The starting design was a 94-residue minibinder that laid two helices against its target, a response regulator receiver domain-containing protein from Hyphomicrobiales.

Starting binder: SPDLSGLSEEQRIQLEFYLQIVARAVAKMKLMVDATGATDPEERKRLLRELMDANRDFFIREFAKRMKKLGLESPRLIDIFIELPDEIFEEALQ

Target: MRIVILEDDPLIALDLQLIVEGCGHEVVGLCGSLADMHEQLSDTPDFAFLDVDLPDGKSFELAAGLDERRVPFAFVSGSRQSELPERLRHARFIPKPYSQAAIRNSLSPGHRIAC

Predicted complex (target, then binder):
């Protein structure tokens, strides 16, 4: 899969990239802000990992736009799941600190499990 | 293991999380050494050490930022980040 990662913490962004690549997928974008992600999404990815809190705001409207485009995604965040708007309550949510297995499993089923 | 007695439970959980991230990065560096085709054990150790040394400052800096957000004092941040990453690097060299 072609995967985009929205995360402003360089260590977390690196780790998510390592896990995704270890599963045999391609990271086509590492975005540290909502603005960077909007530019990256001009080329539709197969999946996205989204932090909730970015330097330029929250990812909720961006996530709603991914739903409208039918792009699957998961939140990966230190925020509480209860802080998600009602329209996003069905979105997959992975709390930080996450495990490698939690990230890998969010790409299943229907994806090759290479990790 | 370094002295972690001054850390809260939340600080310990976050530290263990970041150590796991470093361990995954080291595992990737081993794969990068494999990709060079080097078969001599001493050359492989040298290449791995070079990759680890090139990334050491990045990991120490990123740990320091995270621990500071958790309320750790600056003098103890240096001790924690020097000792714990070195343990991971030493284990990887075995």
């Amino acid at each position: 899969m072609r995967i985009v990662i929205l995360e402003d913490d360089p260590l977390i962004a690196l780790d998510l990239q390592l896990i995704v690549e270890g599963c045999g997928h391609e990271v086509v974008g590492l975005c540290g802000s909502l603005a960077d992600m909007h530019e990256q999404l001009s080329d539709t990815p197969d999946f996205a990992f989204l932090d909730v809190d970015l330097p330029d705001g929250k990812s909720f409207e961006l996530a709603a736009g991914l739903d409208e485009r039918r792009v699957p995604f998961a939140f990966v965040s230190g925020s509480r799941q209860s802080e998600l708007p009602e329209r996003l309550r069905h979105a997959r949510f992975i709390p930080k600190p996450y495990s490698q297995a939690a990230i890998r499993n969010s790409l299943s089923p229907g994806h090759r499990i290479a990790c | 293991s370094p002295d972690l007695s001054g850390l809260s439970e939340e600080q310990r959980i976050q530290l263990e999380f970041y150590l796991q991230i470093v361990a995954r990065a080291v595992a990737k560096m081993k794969l990068m050494v494999d990709a060079t085709g080097a078969t001599d054990p001493e050359e492989r150790k040298r290449l791995l050490r070079e990759l680890m040394d090139a990334n050491r400052d990045f990991f120490i800096r990123e740990f320091a930022k995270r621990m500071k957000k958790l309320g750790l004092e600056s003098p103890r941040l240096i001790d924690i980040f020097i000792e714990l990453p070195d343990e991971i690097f030493e284990e990887a060299l075995q």

All structures and binding effects described here are computed estimates, still to be tested at the bench.

On binder helix 1, Ile13 rested on target Pro97, Phe17 on Ile12, Pro97 and Tyr98, Tyr18 on Leu11, and Ile21 on Leu11 and Asp15. Further along, Arg24 formed a salt bridge with target Asp15 and leaned on Ile19 and Gln100, while Lys28 covered target Leu18. On helix 2, Phe58 and Phe59 shared the greasy patch of target Pro10, Leu11 and Leu14. Binder Glu62 touched Leu11 near the like-charged target Asp9, which paired with binder Arg66.

The first variant, Phe59→Trp, was a poorer predicted binder than the start. The larger ring still lay on target Leu11 and Leu14, but binder Tyr18 came off Leu11. The extra bulk may have disturbed the local fit, and new backbone hydrogen bonds from the binder's C-terminus to target Gln100 and Arg104 apparently did not compensate.

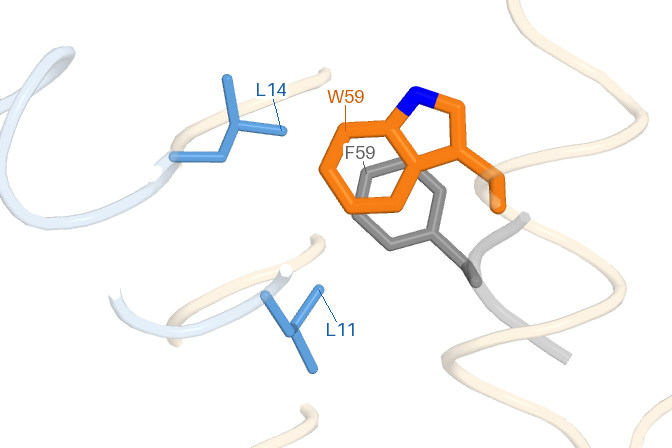
Phe59→Trp beside target Leu11 and Leu14, with the old side chain gray, the new one orange and target residues blue. The close-ups each come from a single predicted structure, whose polar contacts are dashed; only those that persist from model to model count as bonds in the text.

Pairing Phe59→His with Arg66→Leu weakened the modelled interaction. Histidine kept target Leu11 but lost Leu14, and leucine gave up the salt bridge to target Asp9 without finding another partner. Either loss on helix 2 could have mattered.

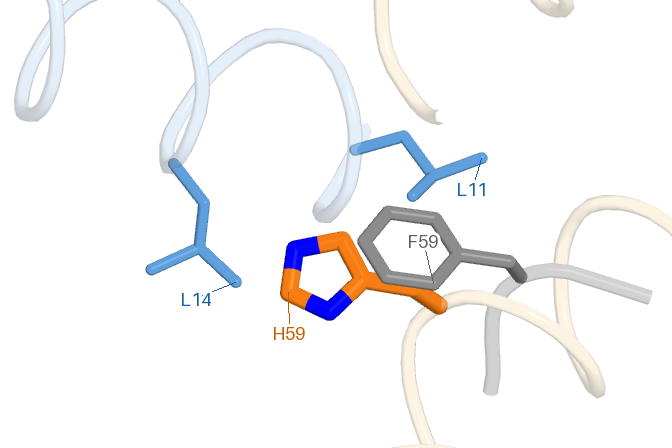
Phe59→His with target Leu11 and Leu14.

Ala25→Val, on helix 1, was predicted to be deleterious. Alanine had only grazed target Leu18, and valine just brushed Leu14 as well. Such faint contacts did not explain the result.

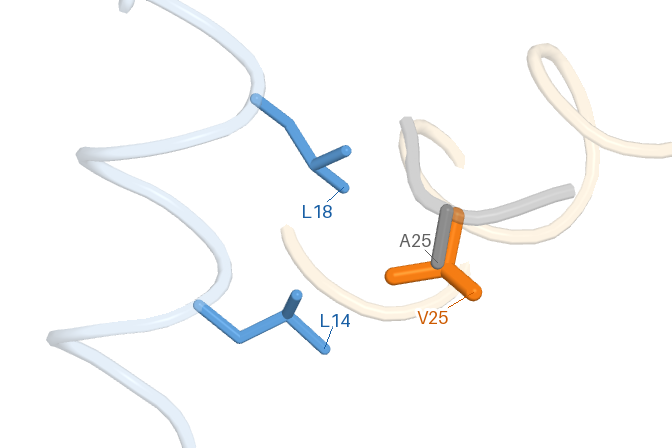
Ala25→Val near target Leu14 and Leu18.

Phe17→Met was predicted to be neutral and was not kept. Methionine covered target Ile12, Pro97 and Tyr98 as the ring had, suggesting that a long, flexible hydrophobic side chain could stand in for an aromatic one here.

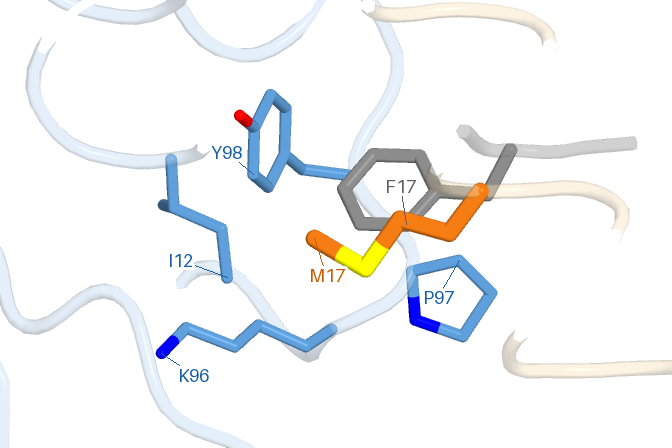
Phe17→Met among target Ile12, Lys96, Pro97 and Tyr98.

With Gln14→Leu and Phe63→Met together, the modelled interaction stayed about the same, and neither edit was retained. Binder position 14 skimmed target Pro97 with either side chain, and position 63 had no lasting contact before or after, so there was probably little to gain or lose.

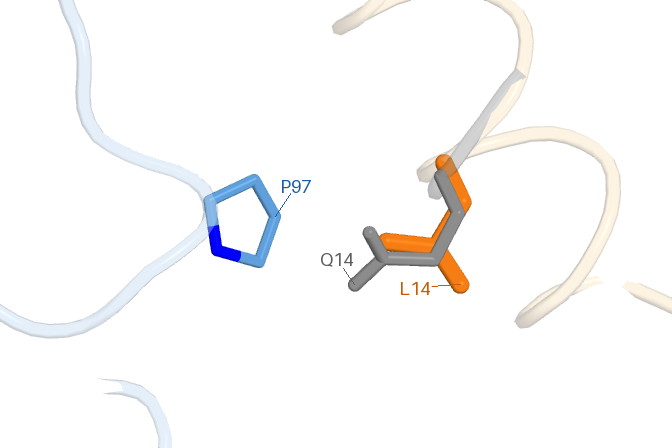
Gln14→Leu next to target Pro97.

The variant carrying Phe17→Arg and Phe58→Leu was a far poorer predicted binder. It could not be placed reliably on the target, leaving only the old contacts to reason from. A charge would plausibly sit badly against target Ile12, Pro97 and Tyr98, and leucine offered less surface for target Pro10 and Leu11, but the effects could not be separated.

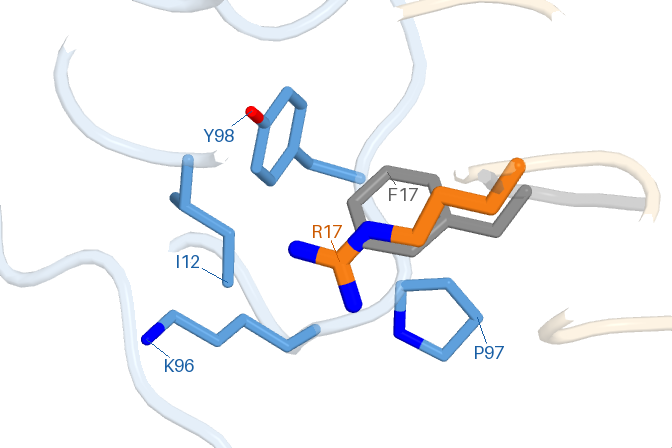
Phe17→Arg with target Ile12, Lys96, Pro97 and Tyr98.

Phe59→Asn with Phe63→Tyr was predicted to be harmful. Where phenylalanine had covered target Leu11 and Leu14, the small, polar asparagine hardly reached Leu11, and the new tyrosine only brushed it. Lost hydrophobic cover seemed a likely cost.

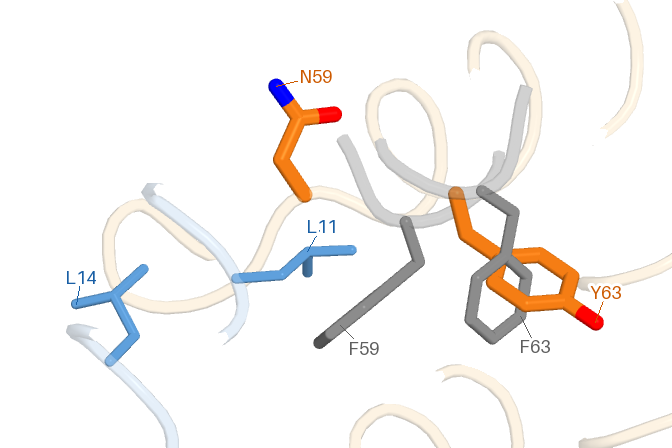
Phe59→Asn and Phe63→Tyr beside target Leu11 and Leu14.

Arg24→Lys gave a better predicted binder, which replaced the start as the parent for further edits. Lysine preserved the salt bridge to target Asp15 and the contact with Ile19, reached Leu18, and hydrogen-bonded to Gln100. Binder Tyr18 also gained a hydrogen bond to target Asp9 and contact with Ile12, although binder Phe59 left target Leu14. The slimmer cation may have fitted better in this setting.

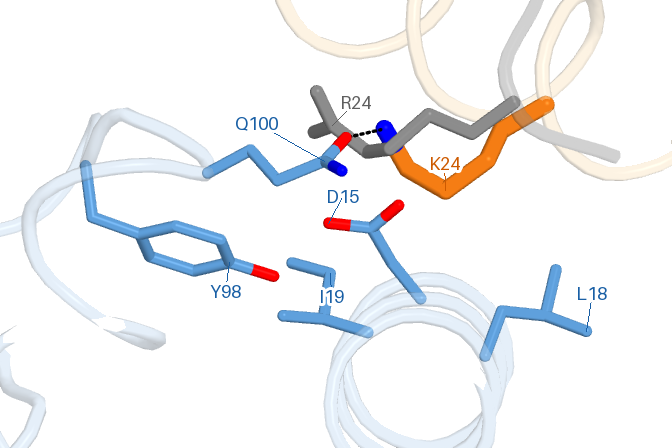
Arg24→Lys among target Asp15, Leu18, Ile19, Tyr98 and Gln100.

On this parent, Glu62→Thr was predicted to be harmless but offered no gain, so it was dropped. Threonine sat on target Pro10 and Leu11 as glutamate had, while binder Lys24 lost target Ile19 and binder Arg66 lost its bridge to Asp9. Removing a negative charge from this acidic neighbourhood was apparently not enough by itself.

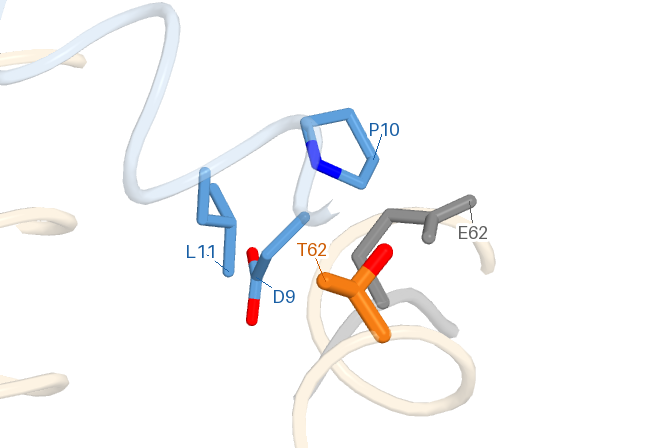
Glu62→Thr with target Asp9, Pro10 and Leu11.

Combining Phe17→Tyr and Phe59→Leu made the modelled interaction much weaker. Tyrosine hydrogen-bonded to target Asp15 and Tyr98 but left Pro97, and leucine made only glancing contact with target Leu11 and Leu14. Binder Lys28 gained a salt bridge to target Glu21. The new polar contacts seemingly could not repay the lost nonpolar packing, perhaps because polar groups must shed water to pair.

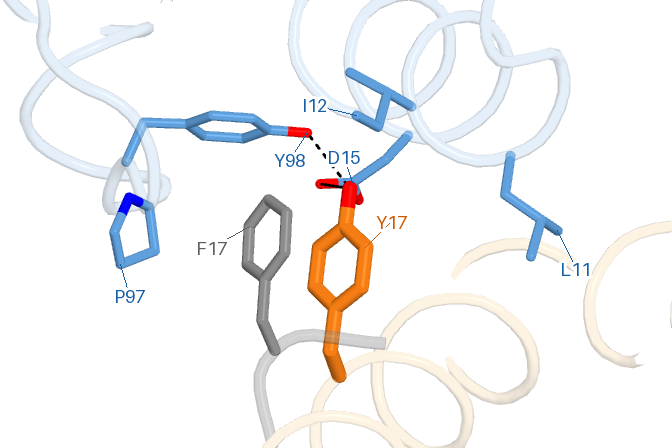
Phe17→Tyr among target Leu11, Ile12, Asp15, Pro97 and Tyr98.

Leu4→Thr with Glu62→Asn was predicted to be beneficial, and both edits passed into the parent. Binder position 4 lay in a loop with no steady target contact in either form, and asparagine kept glutamate's contacts with target Pro10 and Leu11. A neutral amide may have suited the surroundings of target Asp9, but the unchanged contacts offered no explanation, and the loop edit could have contributed.

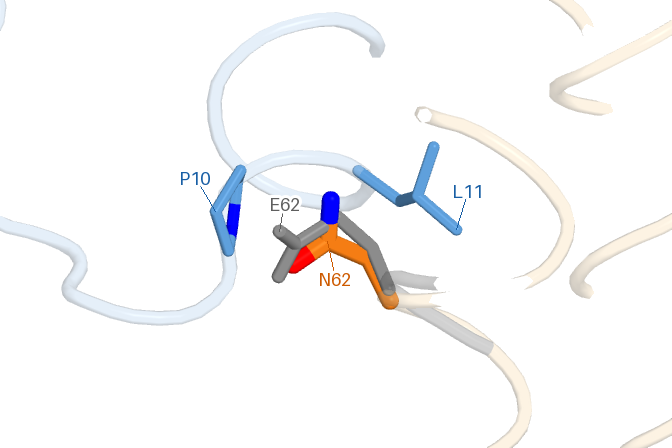
Glu62→Asn beside target Pro10 and Leu11.

Phe17→Val plus Ala25→Glu was predicted to be severely deleterious, and no dependable binding arrangement emerged. Valine may have been too short to span target Ile12, Pro97 and Tyr98, while glutamate would have brought a charge toward target Leu14 and Leu18.

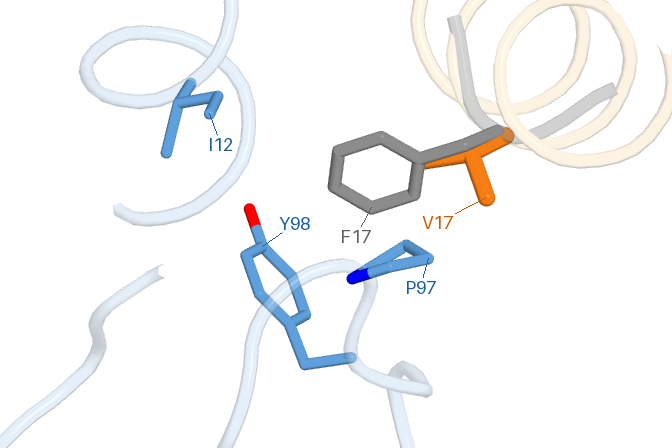
Phe17→Val with target Ile12, Pro97 and Tyr98, the variant superimposed on the parent's pose.

When Tyr18→Ile was combined with the reversion Lys24→Arg, the modelled interaction grew stronger, and this variant became the parent. Isoleucine held only target Leu11, giving up Ile12 and the hydrogen bond to Asp9. Arginine kept target Asp15 and Ile19, lost Leu18, and rested on Gln100 without the hydrogen bond. These losses did not explain a gain. Since lysine had earlier outperformed arginine, isoleucine was a plausible source, but it was never tested alone.

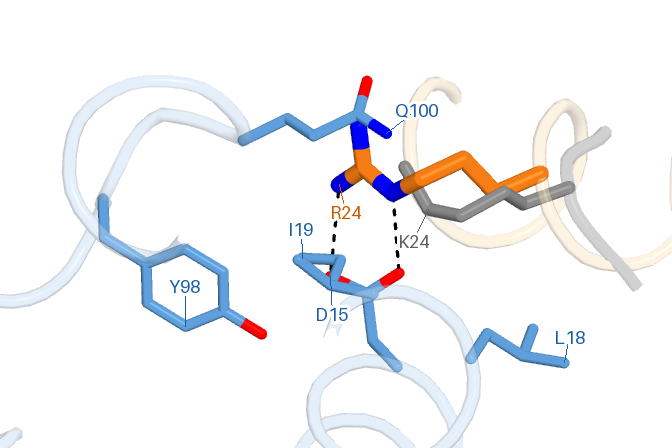
Lys24→Arg among target Asp15, Leu18, Ile19, Tyr98 and Gln100.

Ile18→Tyr with Asn62→Glu produced a much poorer predicted binder. Tyrosine scarcely met target Leu11, glutamate put its charge back near target Asp9, and a salt bridge the parent had between binder Lys69 and target Asp8 disappeared. This was the starting sequence apart from Thr4, so the result argued that binder Ile18 and Asn62, taken together, mattered to the parent's advantage.

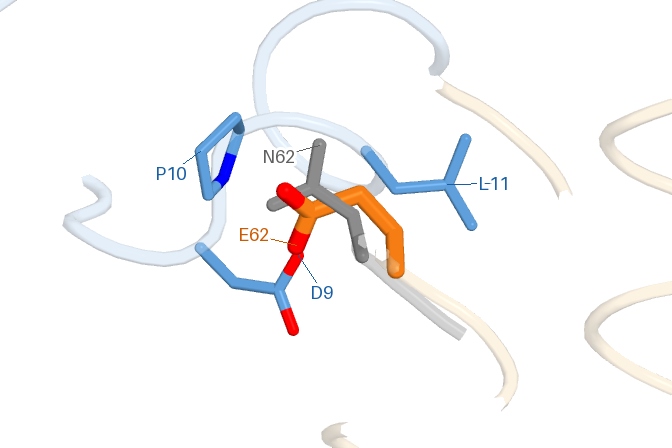
Asn62→Glu with target Asp9, Pro10 and Leu11.

Ile13→Val and Arg24→Met together were predicted to be very harmful. The binder shifted on the target: valine no longer reached Pro97, and methionine, unable to form the salt bridge with Asp15, lay against target Leu30, Cys31 and Gly32. The lost contacts may have helped hold helix 1 in register.

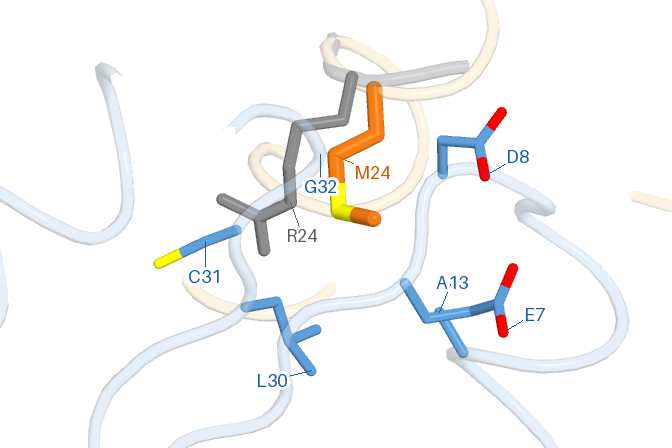
Arg24→Met with target Glu7, Asp8, Ala13, Leu30, Cys31 and Gly32, the parent superimposed on the variant's pose.

With Phe17→Tyr and Arg66→Tyr, the modelled interaction became weaker. Binder Tyr17 kept target Pro97 and Tyr98 but lost Ile12, Tyr66 touched Ile12 without the bridge to target Asp9, and binder Ile13 slipped off Pro97. Looser packing and the missing charge pair could both have contributed.

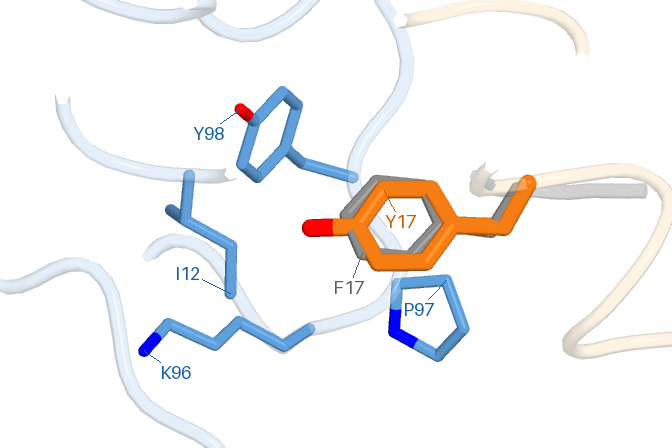
Phe17→Tyr beside target Ile12, Lys96, Pro97 and Tyr98.

The best design overall carried Leu4→Thr, Tyr18→Ile and Glu62→Asn, with arginine restored at position 24. It was a far better predicted binder than the start, with a confidently modelled interface.

Final binder: SPDTSGLSEEQRIQLEFILQIVARAVAKMKLMVDATGATDPEERKRLLRELMDANRDFFIRNFAKRMKKLGLESPRLIDIFIELPDEIFEEALQ

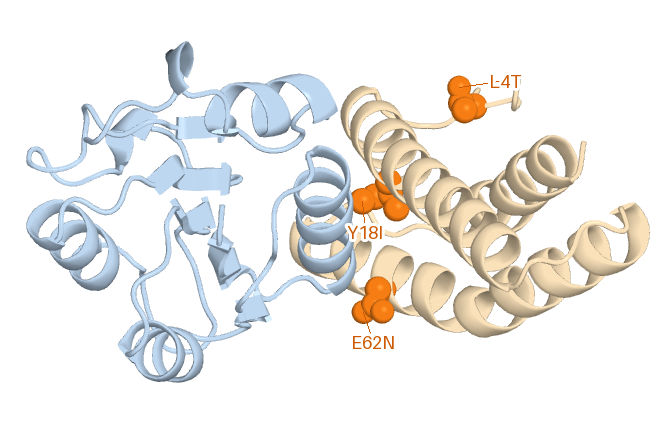
The final complex, with the target pale blue, the binder pale orange and side chains that differ from the start as orange spheres.

The predictions favored a hydrophobic centre edged with positive charges. The centre used binder Ile13 on target Pro97, phenylalanine or methionine at position 17 across target Ile12, Pro97 and Tyr98, and binder Ile18, Phe58 and Phe59 around target Leu11. At the edge, position 24 suited arginine or lysine facing target Asp15, and binder Arg66 and Lys69 met target Asp9 and Asp8, though one variant lost the Asp9 bridge at no net cost. Neutral Asn62, together with Ile18, was preferred to the original glutamate and tyrosine. The predictions disfavored tryptophan at binder position 59 and valine at 25. With less certainty, because the edits came in pairs, they also argued against smaller or polar residues at 59, charged, short or hydroxyl-bearing residues at 17, and removing the positive charge at 24 or 66.